Researcher: The target is a DUF6950 domain-containing protein: MTQPSELSRAEQLQAFIMAVEGKPVEWGRDDCTAWAADWVTEITGKEVPRLGSYSTLDEAHTIIDEAGGLDVLWSMALAPLSIYETPFEPQLGDVGIVNTSRLGHVGVIFAQDGVALWRSFQGTALIRPRARDIVKVWALPA

The starting minibinder is: SELKRIKRDVYAELIALIVTVPQDLPSIQAAAVATFREFVPGPSEEDVEALEEAVRRKVDEYLKKAEDGEMDMTDLVVDLSEAIAKLILANQ

Modelled complex:
């Protein structure tokens, strides 16, 4: 329909969400970390390294724990792509890590007004995190 | 059931829209009404006003419960989707 350069980031995000809504999550393929990585690829065209081979949540947690945390893994994956942490408030389309009461650290895509979303079992889950619960934000290039 | 099917379809449309609008009441109301119009073209003023009031009540409830950790934003969108789905069903 429209050329990719003519879609706003908000419109790209809407399409990205709709592509997975109502669909069962595939661990190692489109879980919360992999889904956010796919979003970075969608927006930047750059290939983001994966966590490794895993097919369950427990396996993902083991990989994360052995690396020293999700934030360490994401810094290692994104810095070579010139995608850097920002101290500023997240903008729509930025990615990051949020601390949640139920799941601990989760990888998210930020939306309007600091809403954060991640890939859940049958689609996406949403929160509006408090500032203290935002662990790290990476700004995607314009 | 038919309501469950409609609610699922509404949720998919609403969640994609609502995350891209300002998170204030008028903007959330507009998103809900826009979603309703996708399923019911040319809705009555009465239905739009009823939906806007239902959204106001749900957002107020969410804001109170979210402070206590009893309700997250996903729960809000589910509740809004049900309100929209019921109006859609009533218009068939």
């Amino acid at each position: 329909m429209t050329q990719p350069s003519e879609l706003s980031r908000a419109e790209q995000l809407q399409a990205f969400i709709m592509a997975v809504e109502g669909k069962p999550v595939e661990w190692g393929r489109d879980d919360c970390t992999a889904w956010a990585a796919d979003w970075v690829t969608e927006i930047t065209g750059k290939e983001v390294p994966r966590l490794g081979s895993y097919s369950t949540l427990d396996e993902a947690h083991t990989i994360i724990d052995e690396a020293g945390g999700l934030d360490v893994l994401w810094s290692m994956a994104l810095a070579p792509l010139s995608i850097y942490e920002t101290p500023f408030e997240p903008q729509l389309g930025d990615v990051g890590i949020v601390n949640t009461s139920r799941l601990g650290h989760v990888g998210v895509i930020f939306a309007q007004d600091g809403v954060a979303l991640w890939r859940s079992f049958q689609g996406t889950a949403l929160i509006r995190p408090r500032a203290r619960d935002i662990v790290k934000v990476w700004a995607l290039p314009a | 059931s038919e309501l469950k099917r409609i609610k699922r379809d509404v949720y998919a449309e609403l969640i994609a829209l609502i995350v891209t609008v300002p998170q204030d009441l008028p903007s959330i109301q507009a998103a809900a009404v826009a979603t309703f119009r996708e399923f019911v073209p040319g809705p009555s003023e009465e239905d739009v006003e009823a939906l806007e009031e239902a959204v106001r009540r749900k957002v107020d409830e969410y804001l109170k419960k979210a402070e206590d950790g009893e309700m997250d934003m996903t729960d809000l969108v589910v509740d809004l989707s049900e309100a929209i789905a019921k109006l859609i069903l009533a218009n068939q």

Modeller: All structures and outcomes here are model predictions, with no experimental test behind them.

Researcher: The first variant changes binder isoleucine 15 to tyrosine, glutamine 23 to tyrosine and threonine 74 to glutamate. Ile15 rests against target Glu21 and Leu126, Gln23 contacts target Asp113 and Val115, and Thr74 hydrogen-bonds to the target's Leu126 backbone. Is it a worse binder than its parent, the starting design?

Modeller: Yes, it is predicted to bind far worse, with no reliable pose. Crowding by the rings or loss of the threonine's hydrogen bond could contribute.

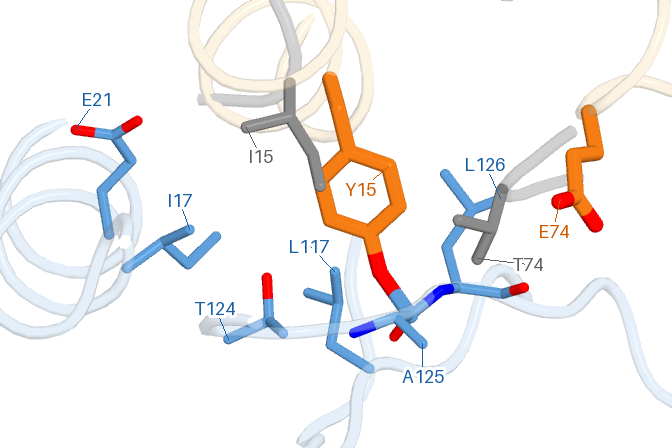
Isoleucine 15 to tyrosine and threonine 74 to glutamate near target Glu21 and Leu126, with old side chains gray, new ones orange and target residues blue. Each close-up shows one of several predicted models, with close polar atoms joined by dashes; the text goes by what most predictions agree on, which may be fewer bonds.

Researcher: Next come tyrosine 11 to glutamate and valine 21 to asparagine. Tyr11 lies against target Glu21, while Val21 grazes target Gln112. Does this variant gain or lose affinity?

Modeller: It loses predicted affinity, and its placement is uncertain. A new carboxylate might repel target Glu21.

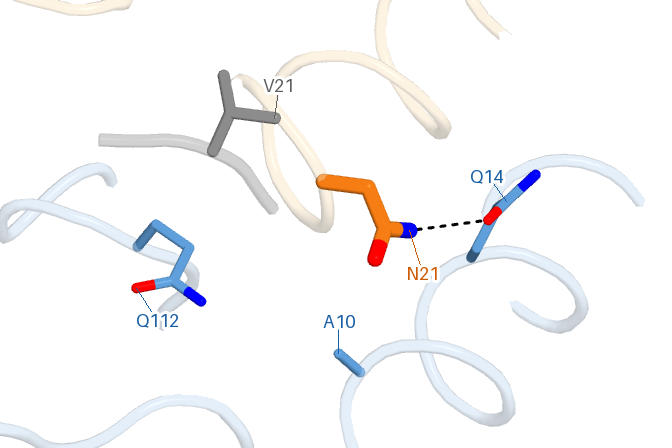
Valine 21 to asparagine near target Ala10, Gln14 and Gln112.

Researcher: Take isoleucine 15 to methionine, valine 21 to threonine and lysine 65 to glutamate. Only Ile15 has substantial contacts, with target Glu21 and Leu126. Is binding more or less avid?

Modeller: About equally avid in the model, so the parent stays. Met15 keeps target Leu126 but loses Glu21. Binder Val19 gains target Ile17, binder Glu70 hydrogen-bonds to target Ser101, and binder Met73 leaves target Val115. These shifts may cancel.

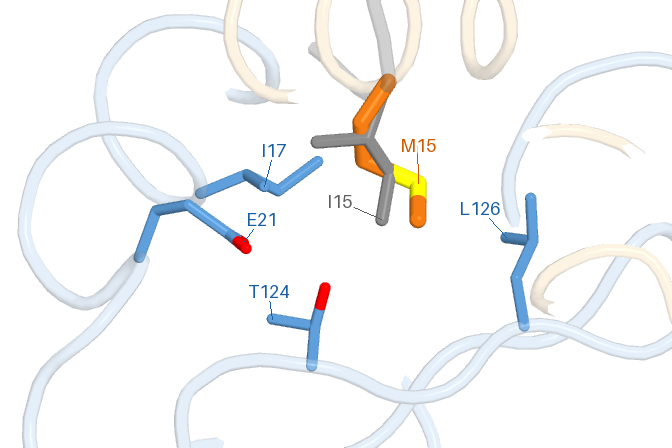
Isoleucine 15 to methionine near target Ile17, Glu21 and Leu126.

Researcher: Is binding worse after threonine 20 to serine and proline 22 to glycine? Thr20, in the first helix, nestles against target Ala10, Gln14 and Leu92 and hydrogen-bonds to that glutamine. Pro22 skims target Gln112 and Asp113.

Modeller: Yes, predicted binding is far worse, without a dependable pose. Serine lacks threonine's methyl group, which probably costs packing, and glycine may loosen the loop.

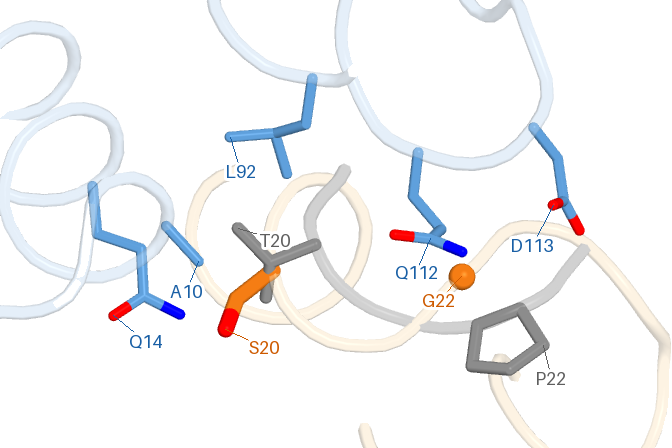
Threonine 20 to serine and proline 22 to glycine, overlaid on the parent's pose near target Gln14, Leu92 and Gln112.

Researcher: Consider aspartate 72 to glutamate and methionine 73 to isoleucine. Asp72 forms a salt bridge with target Arg102, and Met73 covers target Val115, Leu126 and Ile127. Does affinity rise or fall?

Modeller: Computed affinity falls sharply, and no convincing complex emerges. Charge and hydrophobicity are preserved, so side-chain length or branching probably matters.

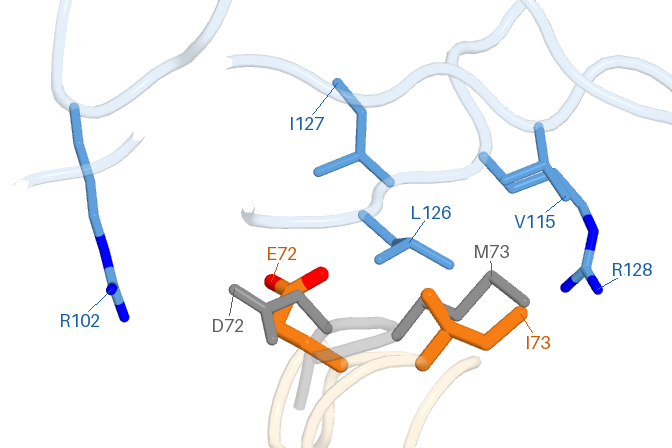
Aspartate 72 to glutamate and methionine 73 to isoleucine near target Arg102, Val115 and Leu126.

Researcher: Now glutamate 13 to isoleucine, alanine 16 to histidine and threonine 20 to lysine. Glu13 brushes target Met18, Ala16 sits against target Gln14 and Met18, and Thr20 meets target Ala10, Gln14 and Leu92. More or less avid?

Modeller: Far less avid, the model predicts, with the pose unresolved. Histidine and lysine may be too large where this helix approaches the target closely.

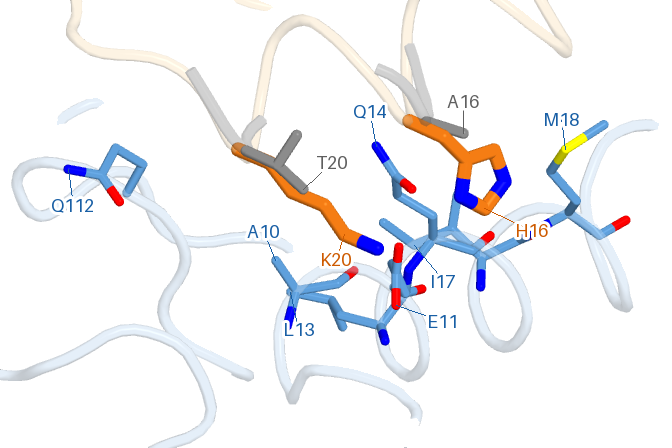
Alanine 16 to histidine and threonine 20 to lysine, overlaid on the parent's pose near target Ala10, Gln14 and Met18.

Researcher: What about threonine 20 to isoleucine, valine 21 to aspartate and proline 22 to alanine? Thr20 hydrogen-bonds to target Gln14, and both loop residues lightly touch target Gln112. Is this a worse binder?

Modeller: Yes, much worse by prediction, and it cannot be placed reliably. Isoleucine has no hydroxyl to offer target Gln14, though the loop mutations could also be responsible.

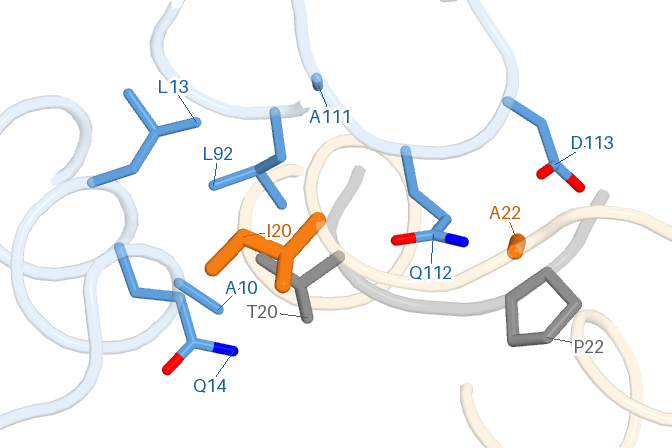
Threonine 20 to isoleucine and proline 22 to alanine, overlaid on the parent's pose near target Gln14, Leu92 and Asp113.

Researcher: Valine 21 to proline and proline 22 to leucine alter only that loop, where it grazes target Gln112 and Asp113. Is affinity gained or lost?

Modeller: A large loss is predicted, with no trustworthy pose. Despite its light contacts, the loop may set the backbone shape that positions binder Thr20 and Gln23.

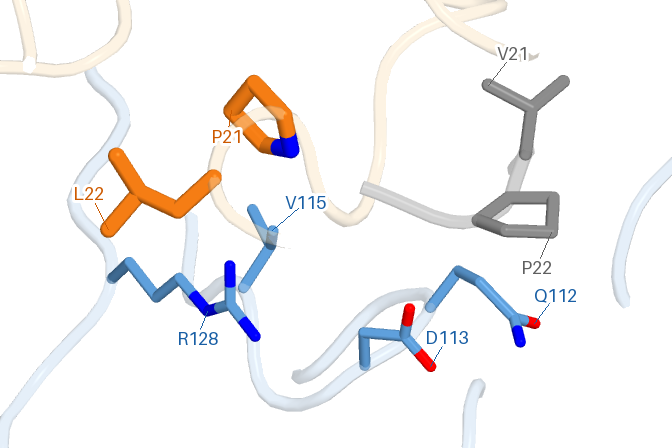
Valine 21 to proline and proline 22 to leucine, overlaid on the parent's pose near target Gln112 and Asp113.

Researcher: Next are glutamate 13 to glutamine, at the edge of target Met18, and methionine 73 to phenylalanine, over target Val115, Leu126 and Ile127. Does this bind more or less avidly?

Modeller: Less avidly in the prediction, and its geometry is uncertain. A rigid ring may fit this patch less well than flexible methionine.

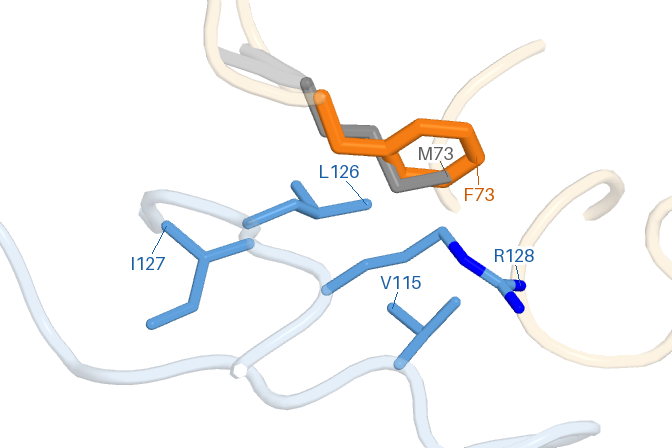
Methionine 73 to phenylalanine near target Val115, Leu126 and Ile127.

Researcher: Is binding worse after glutamate 13 to valine and methionine 71 to isoleucine? Glu13 just reaches target Met18, and Met71, in a loop, has no lasting contact.

Modeller: No, it is predicted to bind far better, and this becomes the parent. Ile71 lies against target Arg128, and their backbones hydrogen-bond. Binder Glu70 gains a hydrogen bond to target Ser101 and packing with Ile127, though it nears the target's like-charged Asp133. Val13 makes no persistent contact. Branched isoleucine may favor an extended backbone suited to pairing, but neither mutation is seen alone.

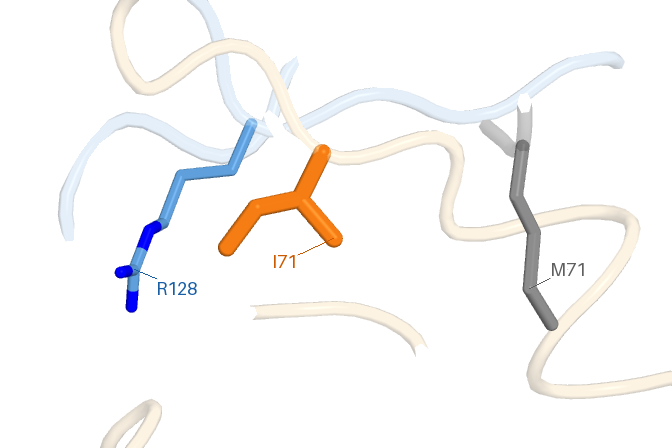
Methionine 71 to isoleucine beside target Arg128, with the earlier binder overlaid on the variant's pose.

Researcher: Take leucine 63 to glutamate with methionine 73 to phenylalanine. Leu63 skims target Arg128, while Met73 now pairs backbones with target Leu126 and rests on it and Ile127. Does affinity rise or fall?

Modeller: Predicted affinity falls steeply. Phe73 keeps the backbone bond and contacts target Val115, Leu126 and Arg128, but loses Ile127. Glu63 has no stable partner, binder Gln23 loses packing with target Asp113, and binder Val19 gains target Ile17. Both phenylalanine variants do worse, suggesting a poor fit, although each carries another mutation.

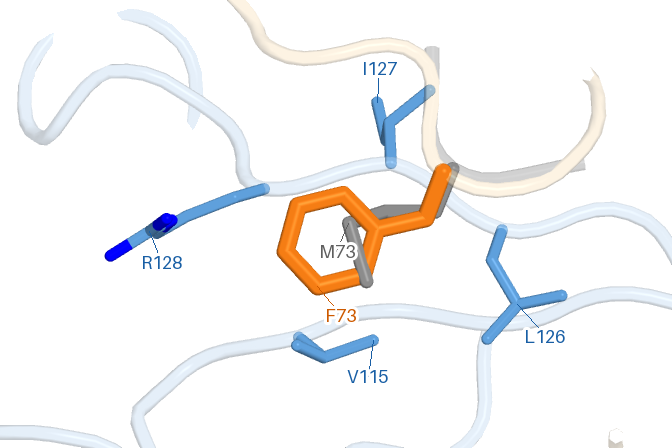
Methionine 73 to phenylalanine among target Val115, Leu126, Ile127 and Arg128.

Researcher: Now glutamate 70 to methionine and valine 77 to threonine. Glu70 hydrogen-bonds to target Ser101 and lies on target Ile127, while Val77 brushes target Leu126. More or less avid?

Modeller: Much less avid as modelled, with no settled pose. Losing the bonds to target Ser101 may outweigh any relief of repulsion from target Asp133.

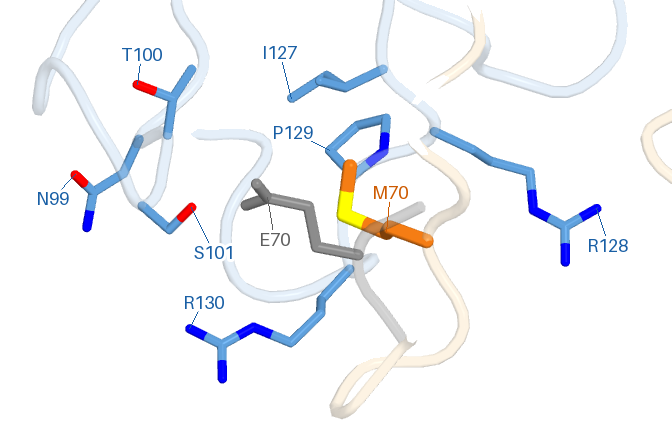
Glutamate 70 to methionine, overlaid on the parent's pose near target Thr100, Ser101 and Ile127.

Researcher: Consider lysine 7 to asparagine, alanine 12 to proline and isoleucine 15 to leucine. Lys7 has no regular contact, Ala12 grazes target Met18 and Glu21, and Ile15 rests on target Leu126. Is this a worse binder?

Modeller: No, it is expected to bind better, and it becomes the parent. Pro12 meets target Glu21, Leu15 spans target Ile17, Glu21 and Leu126, and Asn7 stays unengaged. Binder Val19 trades target Leu126 for Val115, and binder Ala16 loses its backbone bond to target Gln14. Leucine's shape may fill this patch better, though proline could share the credit.

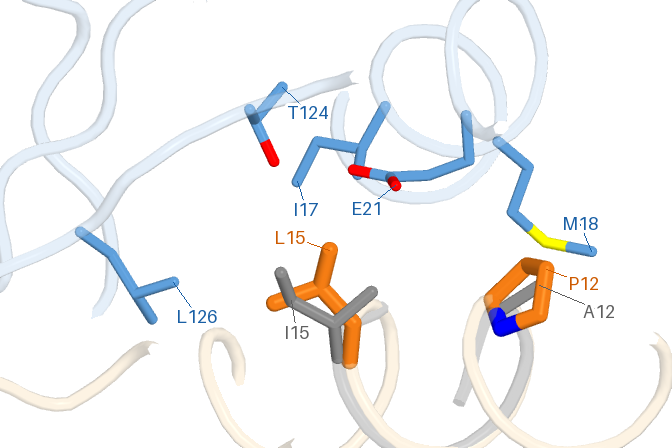
Alanine 12 to proline and isoleucine 15 to leucine near target Ile17, Glu21 and Leu126.

Researcher: Do valine 21 to serine and aspartate 72 to asparagine gain or lose affinity? Val21 lightly touches target Gln112, and Asp72 now only skims target Leu126 and Ile127.

Modeller: They lose a great deal of predicted affinity. Both replacements keep those light contacts. Binder Pro12 leaves target Glu21, binder Val19 swaps target Val115 for Ile17, and binder Ala16 regains its bond to target Gln14. These shifts do not readily explain so large a loss.

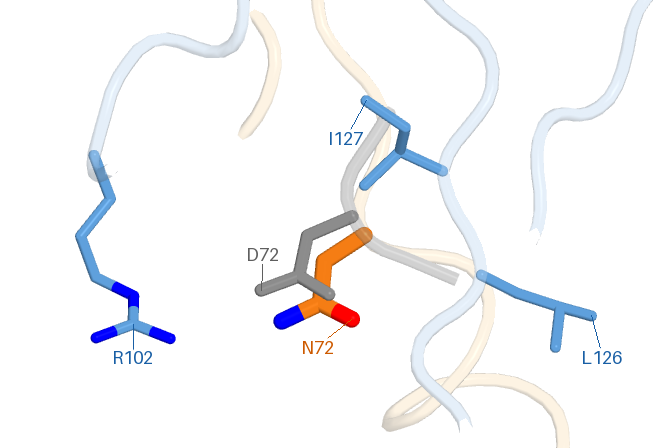
Aspartate 72 to asparagine near target Arg102, Leu126 and Ile127.

Researcher: Arginine 57 to glutamate and lysine 86 to glutamate affect helical positions with no sustained target contact. Is binding more or less avid?

Modeller: About equally avid by prediction, and the parent is kept. Neither glutamate engages the target, which probably explains why reversing these charges matters little.

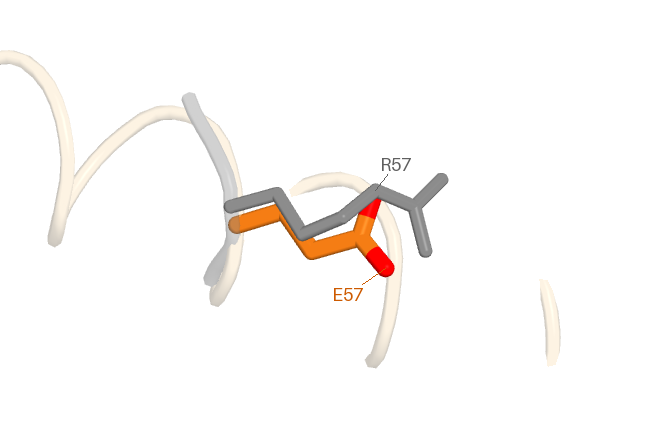
Arginine 57 to glutamate, with no target residue close enough to draw.

Researcher: Next are alanine 16 to aspartate, valine 19 to isoleucine and glutamine 23 to asparagine. Ala16 touches target Gln14 and Met18. Val19 meets target Ala111, Val115 and Leu117 and pairs backbones with Gln112. Gln23 contacts target Asp113, Val115 and Arg128. Is binding worse?

Modeller: Yes, far worse in the model, with no credible pose. Burying a charge at 16, crowding at 19 or shortening the reach at 23 could each hurt.

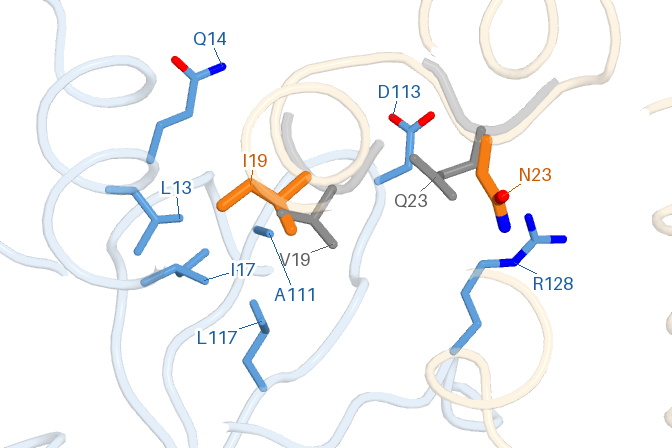
Valine 19 to isoleucine and glutamine 23 to asparagine, overlaid on the parent's pose near target Ala111, Asp113 and Leu117.

Researcher: Take leucine 17 to lysine and leucine 63 to isoleucine. Binder Leu17 grazes target Gln14, and Leu63 now lacks a consistent contact. Is affinity gained or lost?

Modeller: Predicted affinity is gained, making this the parent. Lys17 still only grazes target Gln14, and Ile63 stays unengaged. Binder Ala16 recovers its backbone bond to target Gln14, and binder Glu70 settles against target Ser101, away from Asp133, while binder Val19 loses target Val115. The benefit may be indirect, through how the helices sit.

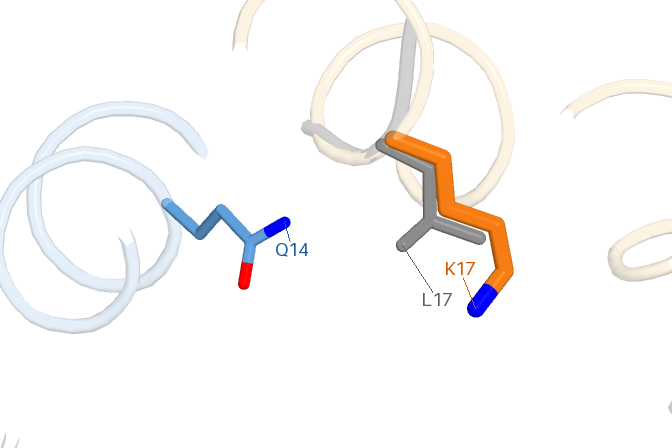
Leucine 17 to lysine beside target Gln14.

Researcher: What of valine 19 to methionine and isoleucine 71 to aspartate? Val19 touches target Ala111 and pairs backbones with target Gln112, while Ile71 both contacts and pairs with target Arg128. More or less avid?

Modeller: Far less avid as computed, and the pose is doubtful. Methionine may overfill its site, and aspartate, although it could attract arginine, may not replace isoleucine's packing and backbone preference.

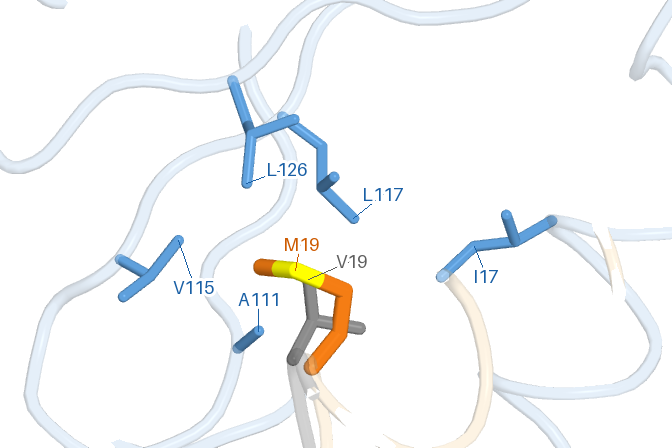
Valine 19 to methionine near target Ala111, Val115 and Leu117.

Researcher: Which design is best overall?

Modeller: The one carrying Asn7, Pro12, Val13, Leu15, Lys17, Ile63 and Ile71. It is predicted to bind far better than the start, with a confidently modelled interface: SELKRINRDVYPVLLAKIVTVPQDLPSIQAAAVATFREFVPGPSEEDVEALEEAVRRKVDEYIKKAEDGEIDMTDLVVDLSEAIAKLILANQ

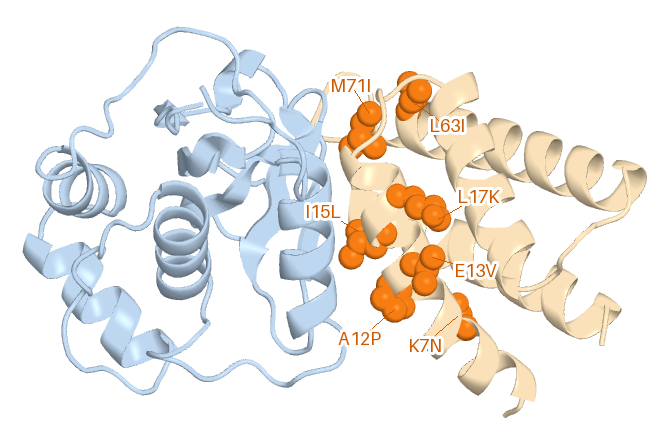
The final complex, with the target pale blue, the binder pale orange and side chains that differ from the start as orange spheres.

Researcher: What does this target want from a binder?

Modeller: The predictions favor a closely fitting first helix, although mutations come in groups, so individual preferences are inferred. Pro12 meets target Glu21, and hydrophobic Leu15 bridges target Ile17 and Leu126. Small Ala16 fits against target Gln14 and Met18, compact Val19 against target Ala111, and Thr20 supplies both packing and a hydroxyl for target Gln14. Just beyond, Gln23 reaches target Asp113 and Val115.

They also favor backbone pairing along target Leu126 to Arg128, through branched Ile71, flexible, nonpolar Met73 and hydroxyl-bearing Thr74, with the binder's Glu70 hydrogen-bonding to target Ser101.

They argue against bulk or charge at binder positions 16 and 20, larger residues at 19, aromatic rings at 15 or 73, and aspartate at 71. Pro22 and Asp72 are safest kept, even where their contacts look slight.